Nanobody variants against ubiquinol-cytochrome c reductase subunit 7

The target was ubiquinol-cytochrome c reductase subunit 7, a small component of respiratory complex III. Its site was largely helical, with a hydrophobic face beside a loop bearing both aliphatic and polar side chains. All structures and binding outcomes described here were computed, and none was measured experimentally.

Target sequence: MSRLADFCQKVPGLRGFYNFLARVHLRGVEKELRKYGLRYDDLLNEQDPDVKQAIEMLPEHEKQLRAKRFIRAFDLSMKKTQLPEEIAQKEDIWNPYLRSRIQLIRRERHRNETYK

Starting nanobody (VHH) sequence: QLQLQESGPGLVKPSETLSLTCTVSGGSSSPYPYYDWWIRQPPGKGLEWIGHISQSGTTYYNPSLENRVTISVDTSKNQFSLKLSSVTAADTAVYYCARLEFIYLGGRRFDYRGQGTLVTVSS

In silico complex, binder last:
């Protein structure tokens, strides 16, 4: 994934096309997440130890809100329905609440390795 | 294709512990995140969430049951379990295990659910 993205960014012409395809993909992802009231960061793979650590760093109320989003999504899936538009529009889909913490974790690990 | 099967006693005496096991079979390792769930449906009522457990082993419980519920995983047997202590007649329900799995493209999910098992609490 990242190797193809890096290649497209280096070749004039392909950068514009790749960015267009990425926008189409992200709009599709946003649409699906909004149906179920999920955030992009809710879907990060917990088997990645940096993701697991980021979740453990969340304040307790944030962990509870995350769990409630999963419960709601599961209920909607079981009922084969989706959120009403009014509620769905209020979700902060792209809030990087885990990605920001993962970035800090990775920066600290890199810095420690550099100061060997 | 993943299959989930609940197992455990169908009759439990009041004040005892309800114990169920969900066996997951027929699948390979998924590259996608998933969460394993226990839910129940009392007779004539809607679904009630009991709790769920993440791939990393973190548990989340319904606050109304939190002090009576334990969910655990046995990865060596591809099983996850429910224990609900100090049961009363109000705990009579059909109990389901489920797996919620997210697919990469567009956040689409597959939910895999067991057939359900009736547990009756009666003296």
């Amino acid at each position: 994934m990242s190797r193809l993205a890096d290649f497209c960014q280096k070749v004039p012409g392909l950068r514009g096309f790749y960015n267009f395809l990425a926008r189409v993909h992200l709009r599709g992802v946003e649409k699906e997440l909004r149906k179920y009231g999920l955030r992009y960061d809710d879907l990060l793979n917990e088997q990645d130890p940096d993701v697991k650590q980021a979740i453990e760093m969340l304040p307790e109320h944030e962990k509870q809100l995350r769990a409630k989003r999963f419960i709601r999504a599961f209920d909607l899936s079981m009922k084969k329905t989706q959120l009403p538009e009014e509620i769905a529009q209020k979700e902060d889909i792209w809030n990087p609440y885990l990605r920001s913490r993962i970035q800090l974790i990775r920066r600290e690990r890199h810095r420690n390795e550099t100061y060997k | 294709q993943l299959q989930l099967q609940e197992s455990g006693p169908g009759l439990v005496k009041p004040s005892e512990t309800l114990s169920l096991t969900c066996t997951v079979s027929g699948g390979s390792s998924s590259p996608y995140p998933y969460y394993d769930w226990w839910i129940r449906q009392p007779p004539g009522k809607g679904l009630e969430w009991i709790g769920h457990i993440s791939q990393s082993g973190t548990t989340y419980y319904n606050p109304s049951l939190e002090n009576r519920v334990t969910i655990s995983v046995d990865t060596s047997k591809n099983q996850f379990s429910l224990k609900l202590s100090s049961v009363t007649a109000a705990d009579t329900a059909v109990y389901y295990c489920a797996r919620l799995e997210f697919i990469y493209l567009g956040g689409r999910r597959f939910d895999y659910r067991g057939q359900g098992t009736l547990v009756t609490v009666s003296s």

Residues are numbered sequentially along each chain, not by an antibody scheme. In the starting model, binder W37, I39, W49, A98, L100 and F102 covered the helical face formed by target F70, I71 and F74. Binder Y35, S54 and S56 hydrogen-bonded to E46 in the target loop. Each step was compared with the baseline, meaning the best design up to that point.

Step 1. S30->D/W37->G, both in CDR1, was predicted to be neutral. Position 30 had no stable target contact with either side chain. W37 had rested against target F70, I71 and F74, whereas glycine only grazed F74, and binder Y35 lost its hydrogen bond to target R66. New packing of binder H52 against target I71 and F74, and of binder A98 against target M78, may have compensated. The starting design remained the baseline.

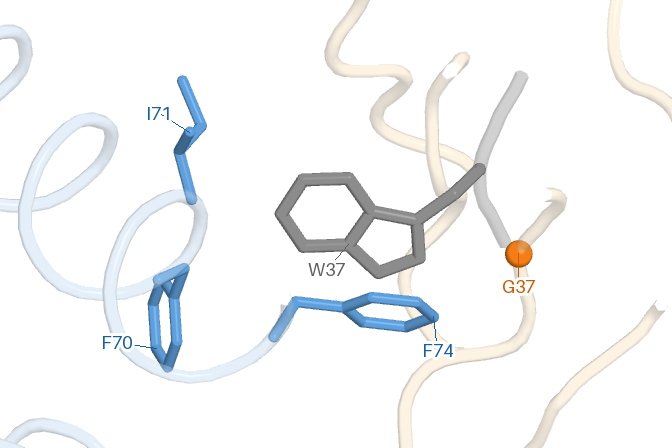
W37->G is shown with target F70, I71 and F74, with the old side chain in gray, the new residue in orange and target residues in blue. Throughout, dashed lines are the polar contacts of just the one model drawn; the text follows the consensus of the predictions, so the two can differ.

Step 2. The CDR3 mutation Y104->F made no appreciable difference to the prediction and was not kept. The tyrosine had lain against target H25, which phenylalanine only brushed. The hydroxyl and the closer contact apparently contributed little in this design.

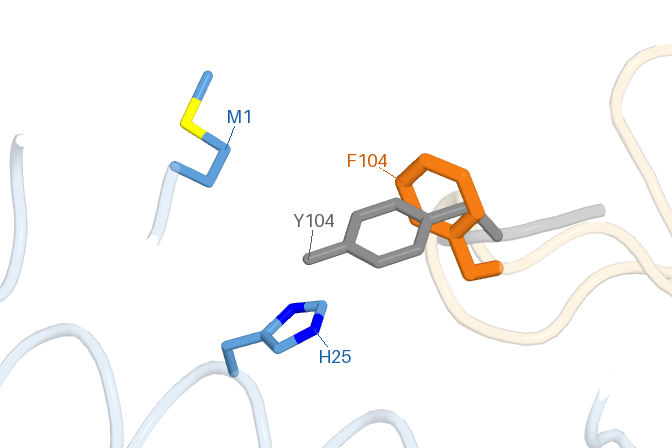
Y104->F is shown with target M1 and H25.

Step 3. For H52->L/F102->W, the predicted effect was neutral, and the baseline stood. H52 in CDR2 had been at the margin of target F70 and I71, while F102 in CDR3 had contacted target L38, L43 and F70. The variant could not be placed reliably on the target, so contacts did not explain the tolerance.

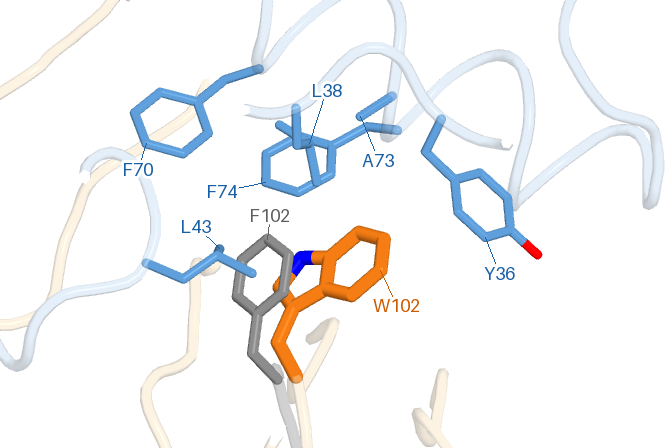
F102->W is shown among target Y36, L38, L43, F70, A73 and F74.

Step 4. S54->I/S56->Y in CDR2 was predicted to be deleterious and was dropped. Both serines had hydrogen-bonded to target E46, and S56 had also touched target K52. No dependable model of the new complex emerged. Small hydroxyl side chains suit a close approach to a carboxylate, whereas isoleucine offers no side-chain donor and tyrosine may have been too large.

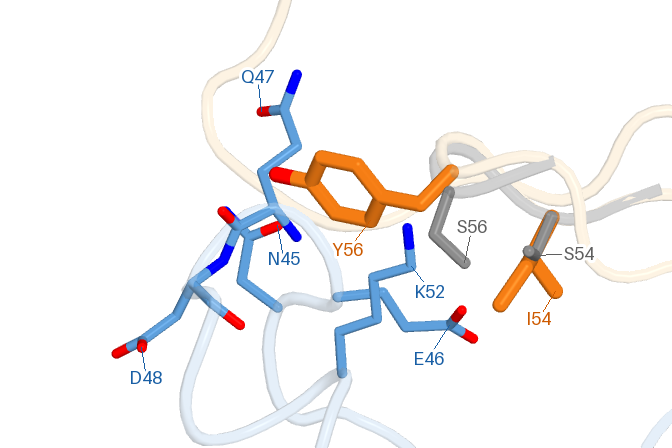
S54->I/S56->Y is shown near target N45, E46, Q47 and K52, with the variant superimposed on the earlier design's pose.

Step 5. Combining W37->S/S54->P had a deleterious predicted effect, leaving the baseline in place. The variant lacked both the indole that had covered target F70, I71 and F74 and a hydroxyl that had bonded to target E46. Its binding geometry was uncertain, and either loss could have been responsible.

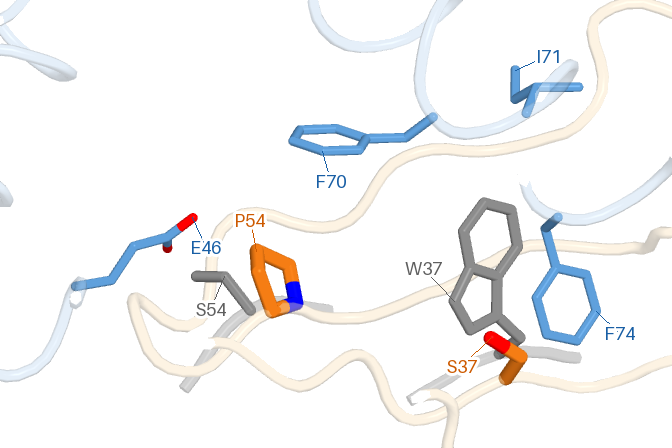
W37->S/S54->P is shown with target E46, F70, I71 and F74.

Step 6. Y35->F/S54->I was predicted to be deleterious and was not adopted. Y35 in CDR1 had hydrogen-bonded to target E46 and R66 while packing against E46 and F70. The new contacts could not be assigned, but removing the hydroxyls of binder Y35 and S54 together plausibly left the E46 carboxylate short of partners.

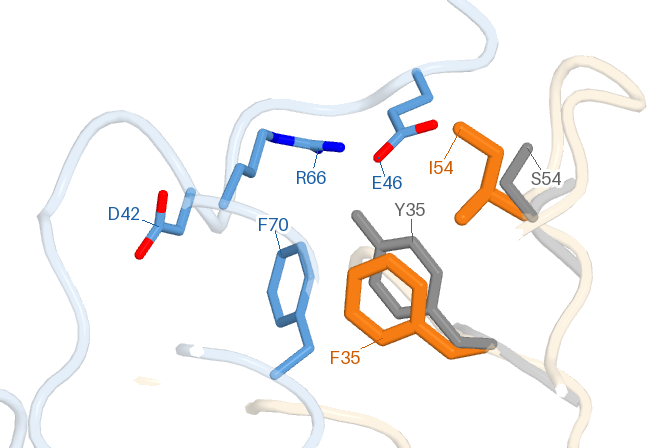
Y35->F/S54->I is shown with target D42, E46, R66 and F70.

Step 7. With P33->R/F102->W, the prediction was essentially unchanged. P33 in CDR1 had touched target N45, whereas arginine lay along L43, L44 and N45 and hydrogen-bonded to the backbone of L43 and L44. Tryptophan at binder position 102 retained target L38 and L43 but lost F70. Elsewhere, binder R109 gained a hydrogen bond to target Y36, and binder Y35 lost its bond to target R66. Gains and losses may have cancelled, and neither mutation was kept.

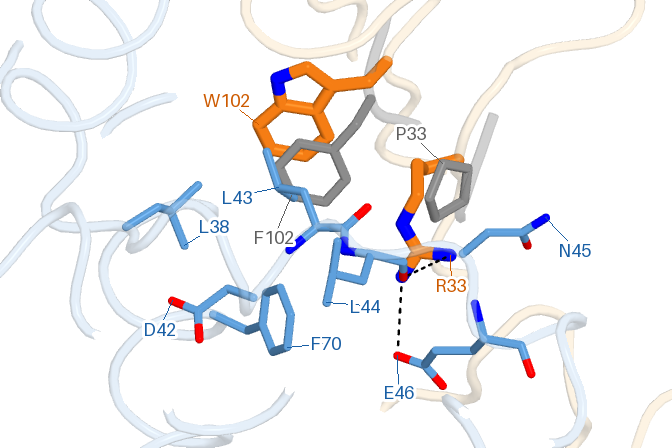
P33->R/F102->W is shown with target L38, L43, L44, N45 and F70.

Step 8. The pair Y35->A/S56->Q was predicted to be deleterious and was discarded. Alanine removed the ring that had met target F70 and the hydroxyl that had reached E46 and R66, while glutamine lengthened another E46 partner. Disruption around E46 was a reasonable explanation, although the variant's placement was too uncertain to confirm it.

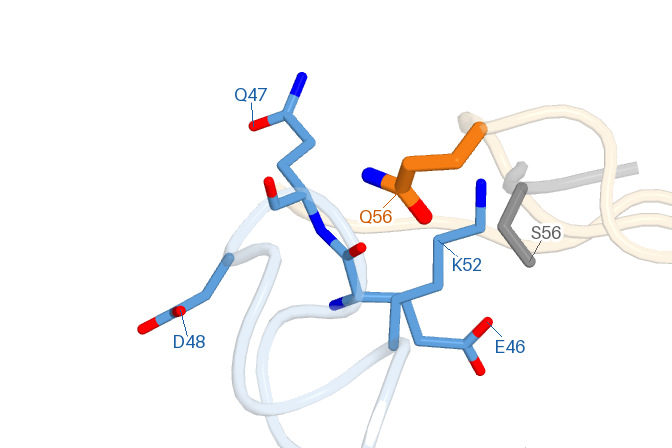
S56->Q is shown with target E46, Q47, D48 and K52.

Step 9. S54->H/S56->Y gave a deleterious prediction, so the starting design was retained. The modelling did not settle on a bound arrangement. Both new side chains can donate hydrogen bonds, which suggested that the serines suited target E46 through their small size as well as their polarity.

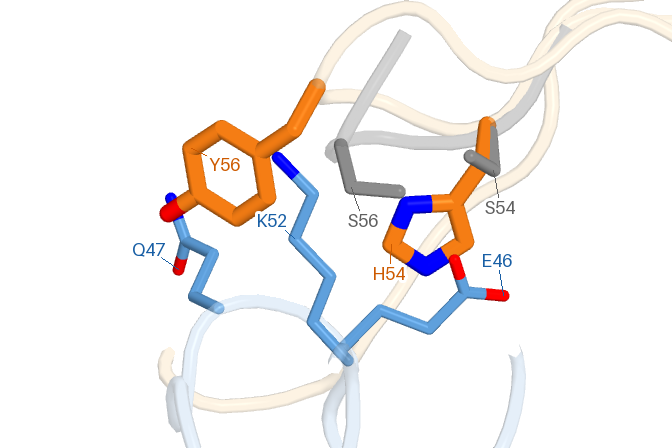
S54->H/S56->Y is shown near target E46, Q47 and K52, with the variant superimposed on the earlier design's pose.

Step 10. P33->T/Y35->F in CDR1 was predicted to be beneficial and became the baseline. Threonine exchanged the proline's contact with target N45 for packing against L43 and a hydrogen bond to its backbone, a bond that proline cannot donate. F35 stayed against target F70 but gave up E46 and R66. Binder R109 gained a hydrogen bond to target Y36, while binder F102 lost contact with target F70. The new backbone bond may have outweighed the losses, but neither mutation was tested alone.

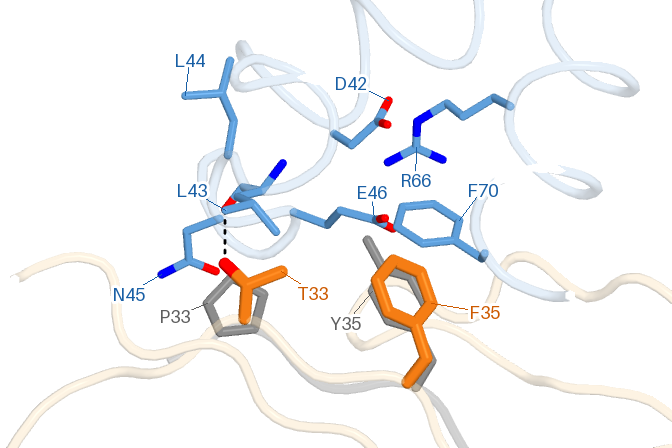
P33->T/Y35->F is shown with target L43, N45, E46, R66 and F70.

Step 11. On its own, R109->M in CDR3 had a beneficial predicted effect and was carried forward. Arginine had packed against and hydrogen-bonded to target Y36 and S77, whereas methionine kept only the packing with Y36. The gain therefore did not come from added contacts. A flexible, uncharged side chain may have been less costly to shield from water beside the aromatic ring.

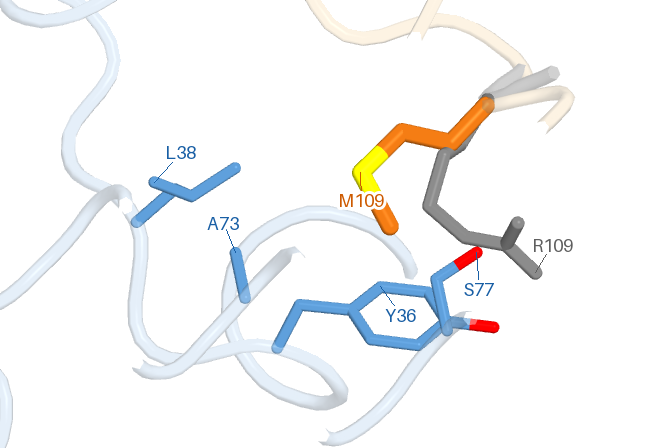
R109->M is shown with target Y36, L38, A73 and S77.

Step 12. S30->D/F35->L was predicted to be neutral and was not retained. Position 30 again made no lasting contact. Leucine took over the phenylalanine's contact with target F70, and binder M109 additionally reached target A73. An aliphatic group thus seemed adequate for the hydrophobic role of position 35.

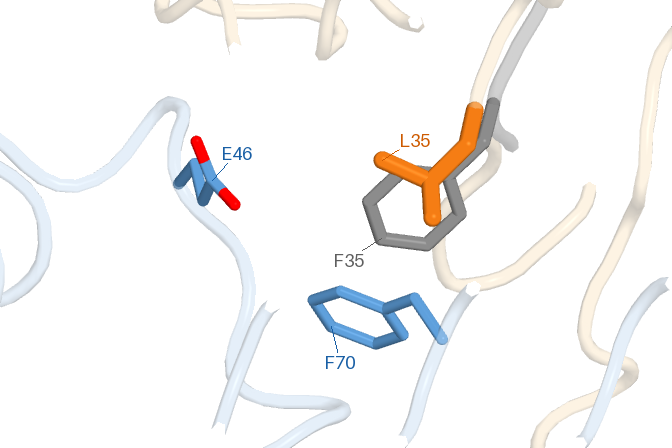
F35->L is shown with target E46 and F70.

Step 13. The single mutation W37->G was predicted to be deleterious, and the step 11 baseline stood. Packing against target F70, I71 and F74 shrank to a marginal contact with F74. Binder F35 and H52 gained contact with target F74, and binder L47 with target K79, but binder I39 and Q55 lost target F74 and Q47, respectively. Neighboring residues apparently could not replace the indole here. The contrast with step 1 may have reflected the different baseline or the accompanying mutation there.

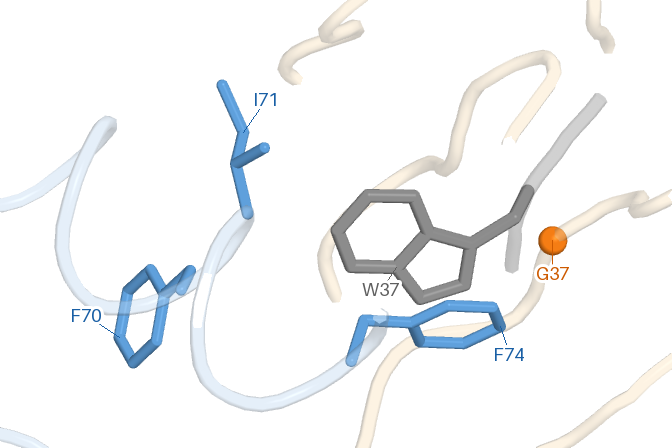
W37->G is shown with target F70, I71 and F74.

Step 14. For Y60->T/R108->S, the prediction was strongly deleterious, and both mutations were rejected. Y60 in CDR2 had spanned target A67 and I71, but the shorter threonine reached only A67. R108 in CDR3 had made glancing contact with target E32, and serine had no consistent partner. Reduced coverage of the helix and loss of a positive charge near E32 could both have mattered, although these modest changes did not explain so large an effect.

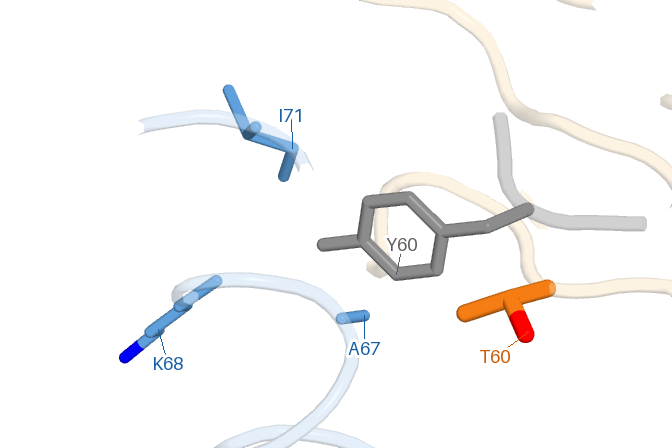
Y60->T is shown with target A67, K68 and I71.

Step 15. S56->F/Y104->F was predicted to be strongly deleterious and was set aside. S56 had engaged target E46 and K52, and Y104 had touched target H25, but the variant yielded no trustworthy pose. Because Y104->F alone had been neutral on the starting design, the likelier cause was the bulky nonpolar ring replacing a hydrogen-bond donor between charged target residues.

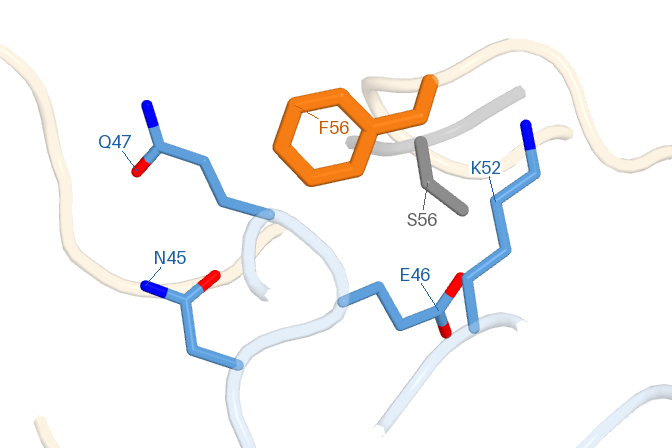
S56->F is shown with target N45, E46, Q47 and K52.

Step 16. Introducing F35->Y/L105->F was predicted to be beneficial, and this variant became the baseline. Tyrosine restored the hydrogen bonds to target E46 and R66 while keeping F70. In CDR3, L105 had packed against target Y40 and L43, whereas F105 hydrogen-bonded through its backbone to target H25. Binder Y104 now met target Y40, and binder F102 gained target D42 and F70. The restored hydroxyl, the apparent rearrangement of CDR3, or both could have produced the gain.

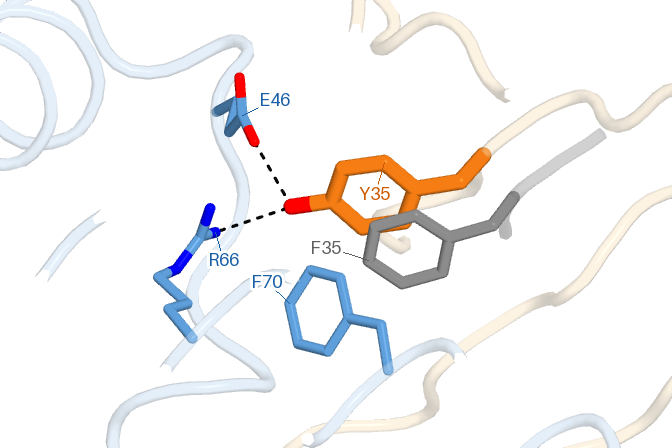
F35->Y is shown with target E46, R66 and F70.

Step 17. W37->G/Y104->R had a strongly deleterious predicted effect and was not kept. Glycine again left only slight contact with target F74. Y104 had by now been seated against target Y40, L43 and L44, a hydrophobic patch poorly suited to a charge, and arginine merely skimmed H25. Binder Y35 and H52 gained packing on the helical face, but Y35 lost its packing with target E46 and its bond to R66, and binder S56 lost target K52. Both aromatic losses plausibly contributed.

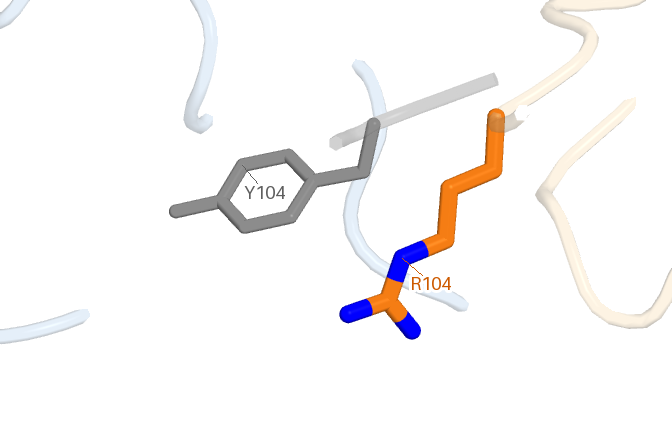
Y104->R is shown with the old binder superimposed on the new pose and no target residue near enough to be drawn.

Step 18. W37->G/R108->K was predicted to be strongly deleterious, leaving the baseline unchanged. The tryptophan's packing was again largely lost, and the binder shifted on the target. R108 had formed a salt bridge with target E32, whereas lysine sat near the like charge of target K35. Binder Y35 left target E46 and R66 for F74, and binder Y32 and T33 met target L43. The lysine's unfavorable position could have been either a cause or a consequence of the shift.

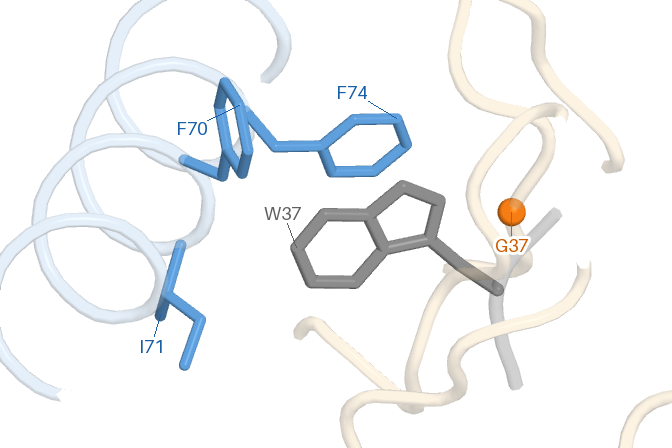
W37->G is shown beside target F70, I71 and F74.

The best design overall was that of step 16, which differed from the start by P33->T/L105->F/R109->M. It ranked far above the starting design in the predictions, and its interface was modelled with moderate confidence.

Final sequence: QLQLQESGPGLVKPSETLSLTCTVSGGSSSPYTYYDWWIRQPPGKGLEWIGHISQSGTTYYNPSLENRVTISVDTSKNQFSLKLSSVTAADTAVYYCARLEFIYFGGRMFDYRGQGTLVTVSS

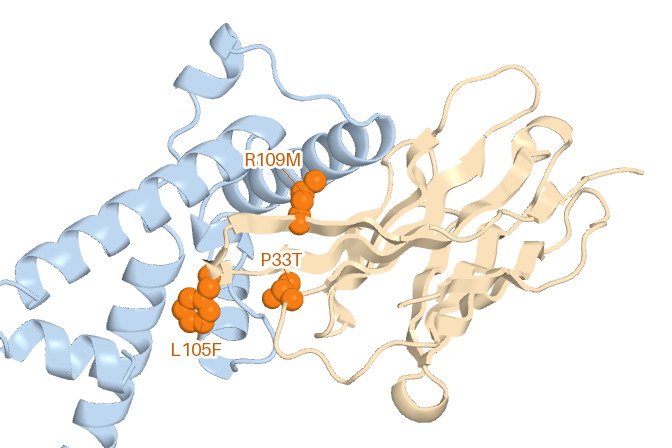
The whole final complex is shown with the target in pale blue, the binder in pale orange and the side chains that differ from the start as orange spheres.

Overall, the predictions favored broad hydrophobic coverage of the target helix bearing A67, F70, I71, F74 and M78. Binder W37 supplied a large central aromatic group, flanked by W49, Y60 and smaller nonpolar residues. In CDR3, the aromatic F102 and Y104 together covered target L38, Y40, L43 and L44. Methionine was preferred to arginine at binder position 109 beside target Y36, the only benefit traced to a single mutation.

At the target loop, the predictions favored small hydroxyl side chains at binder positions 54 and 56, directed at target E46. The best design also had threonine at position 33, bonded in that model to the backbone of target N45. Position 35 appeared to need enough hydrophobic bulk to reach target F70, with tyrosine adding bonds to E46 and R66. At the edge of the site, binder R108 paired with target E32.

The predictions argued against replacing binder S54 or S56 with larger or nonpolar residues, since every such variant fared worse, although neither was mutated alone. They also disfavored shrinking W37, which was tolerated only in step 1, and the combinations that shortened Y60, replaced R108 or put a charge at position 104.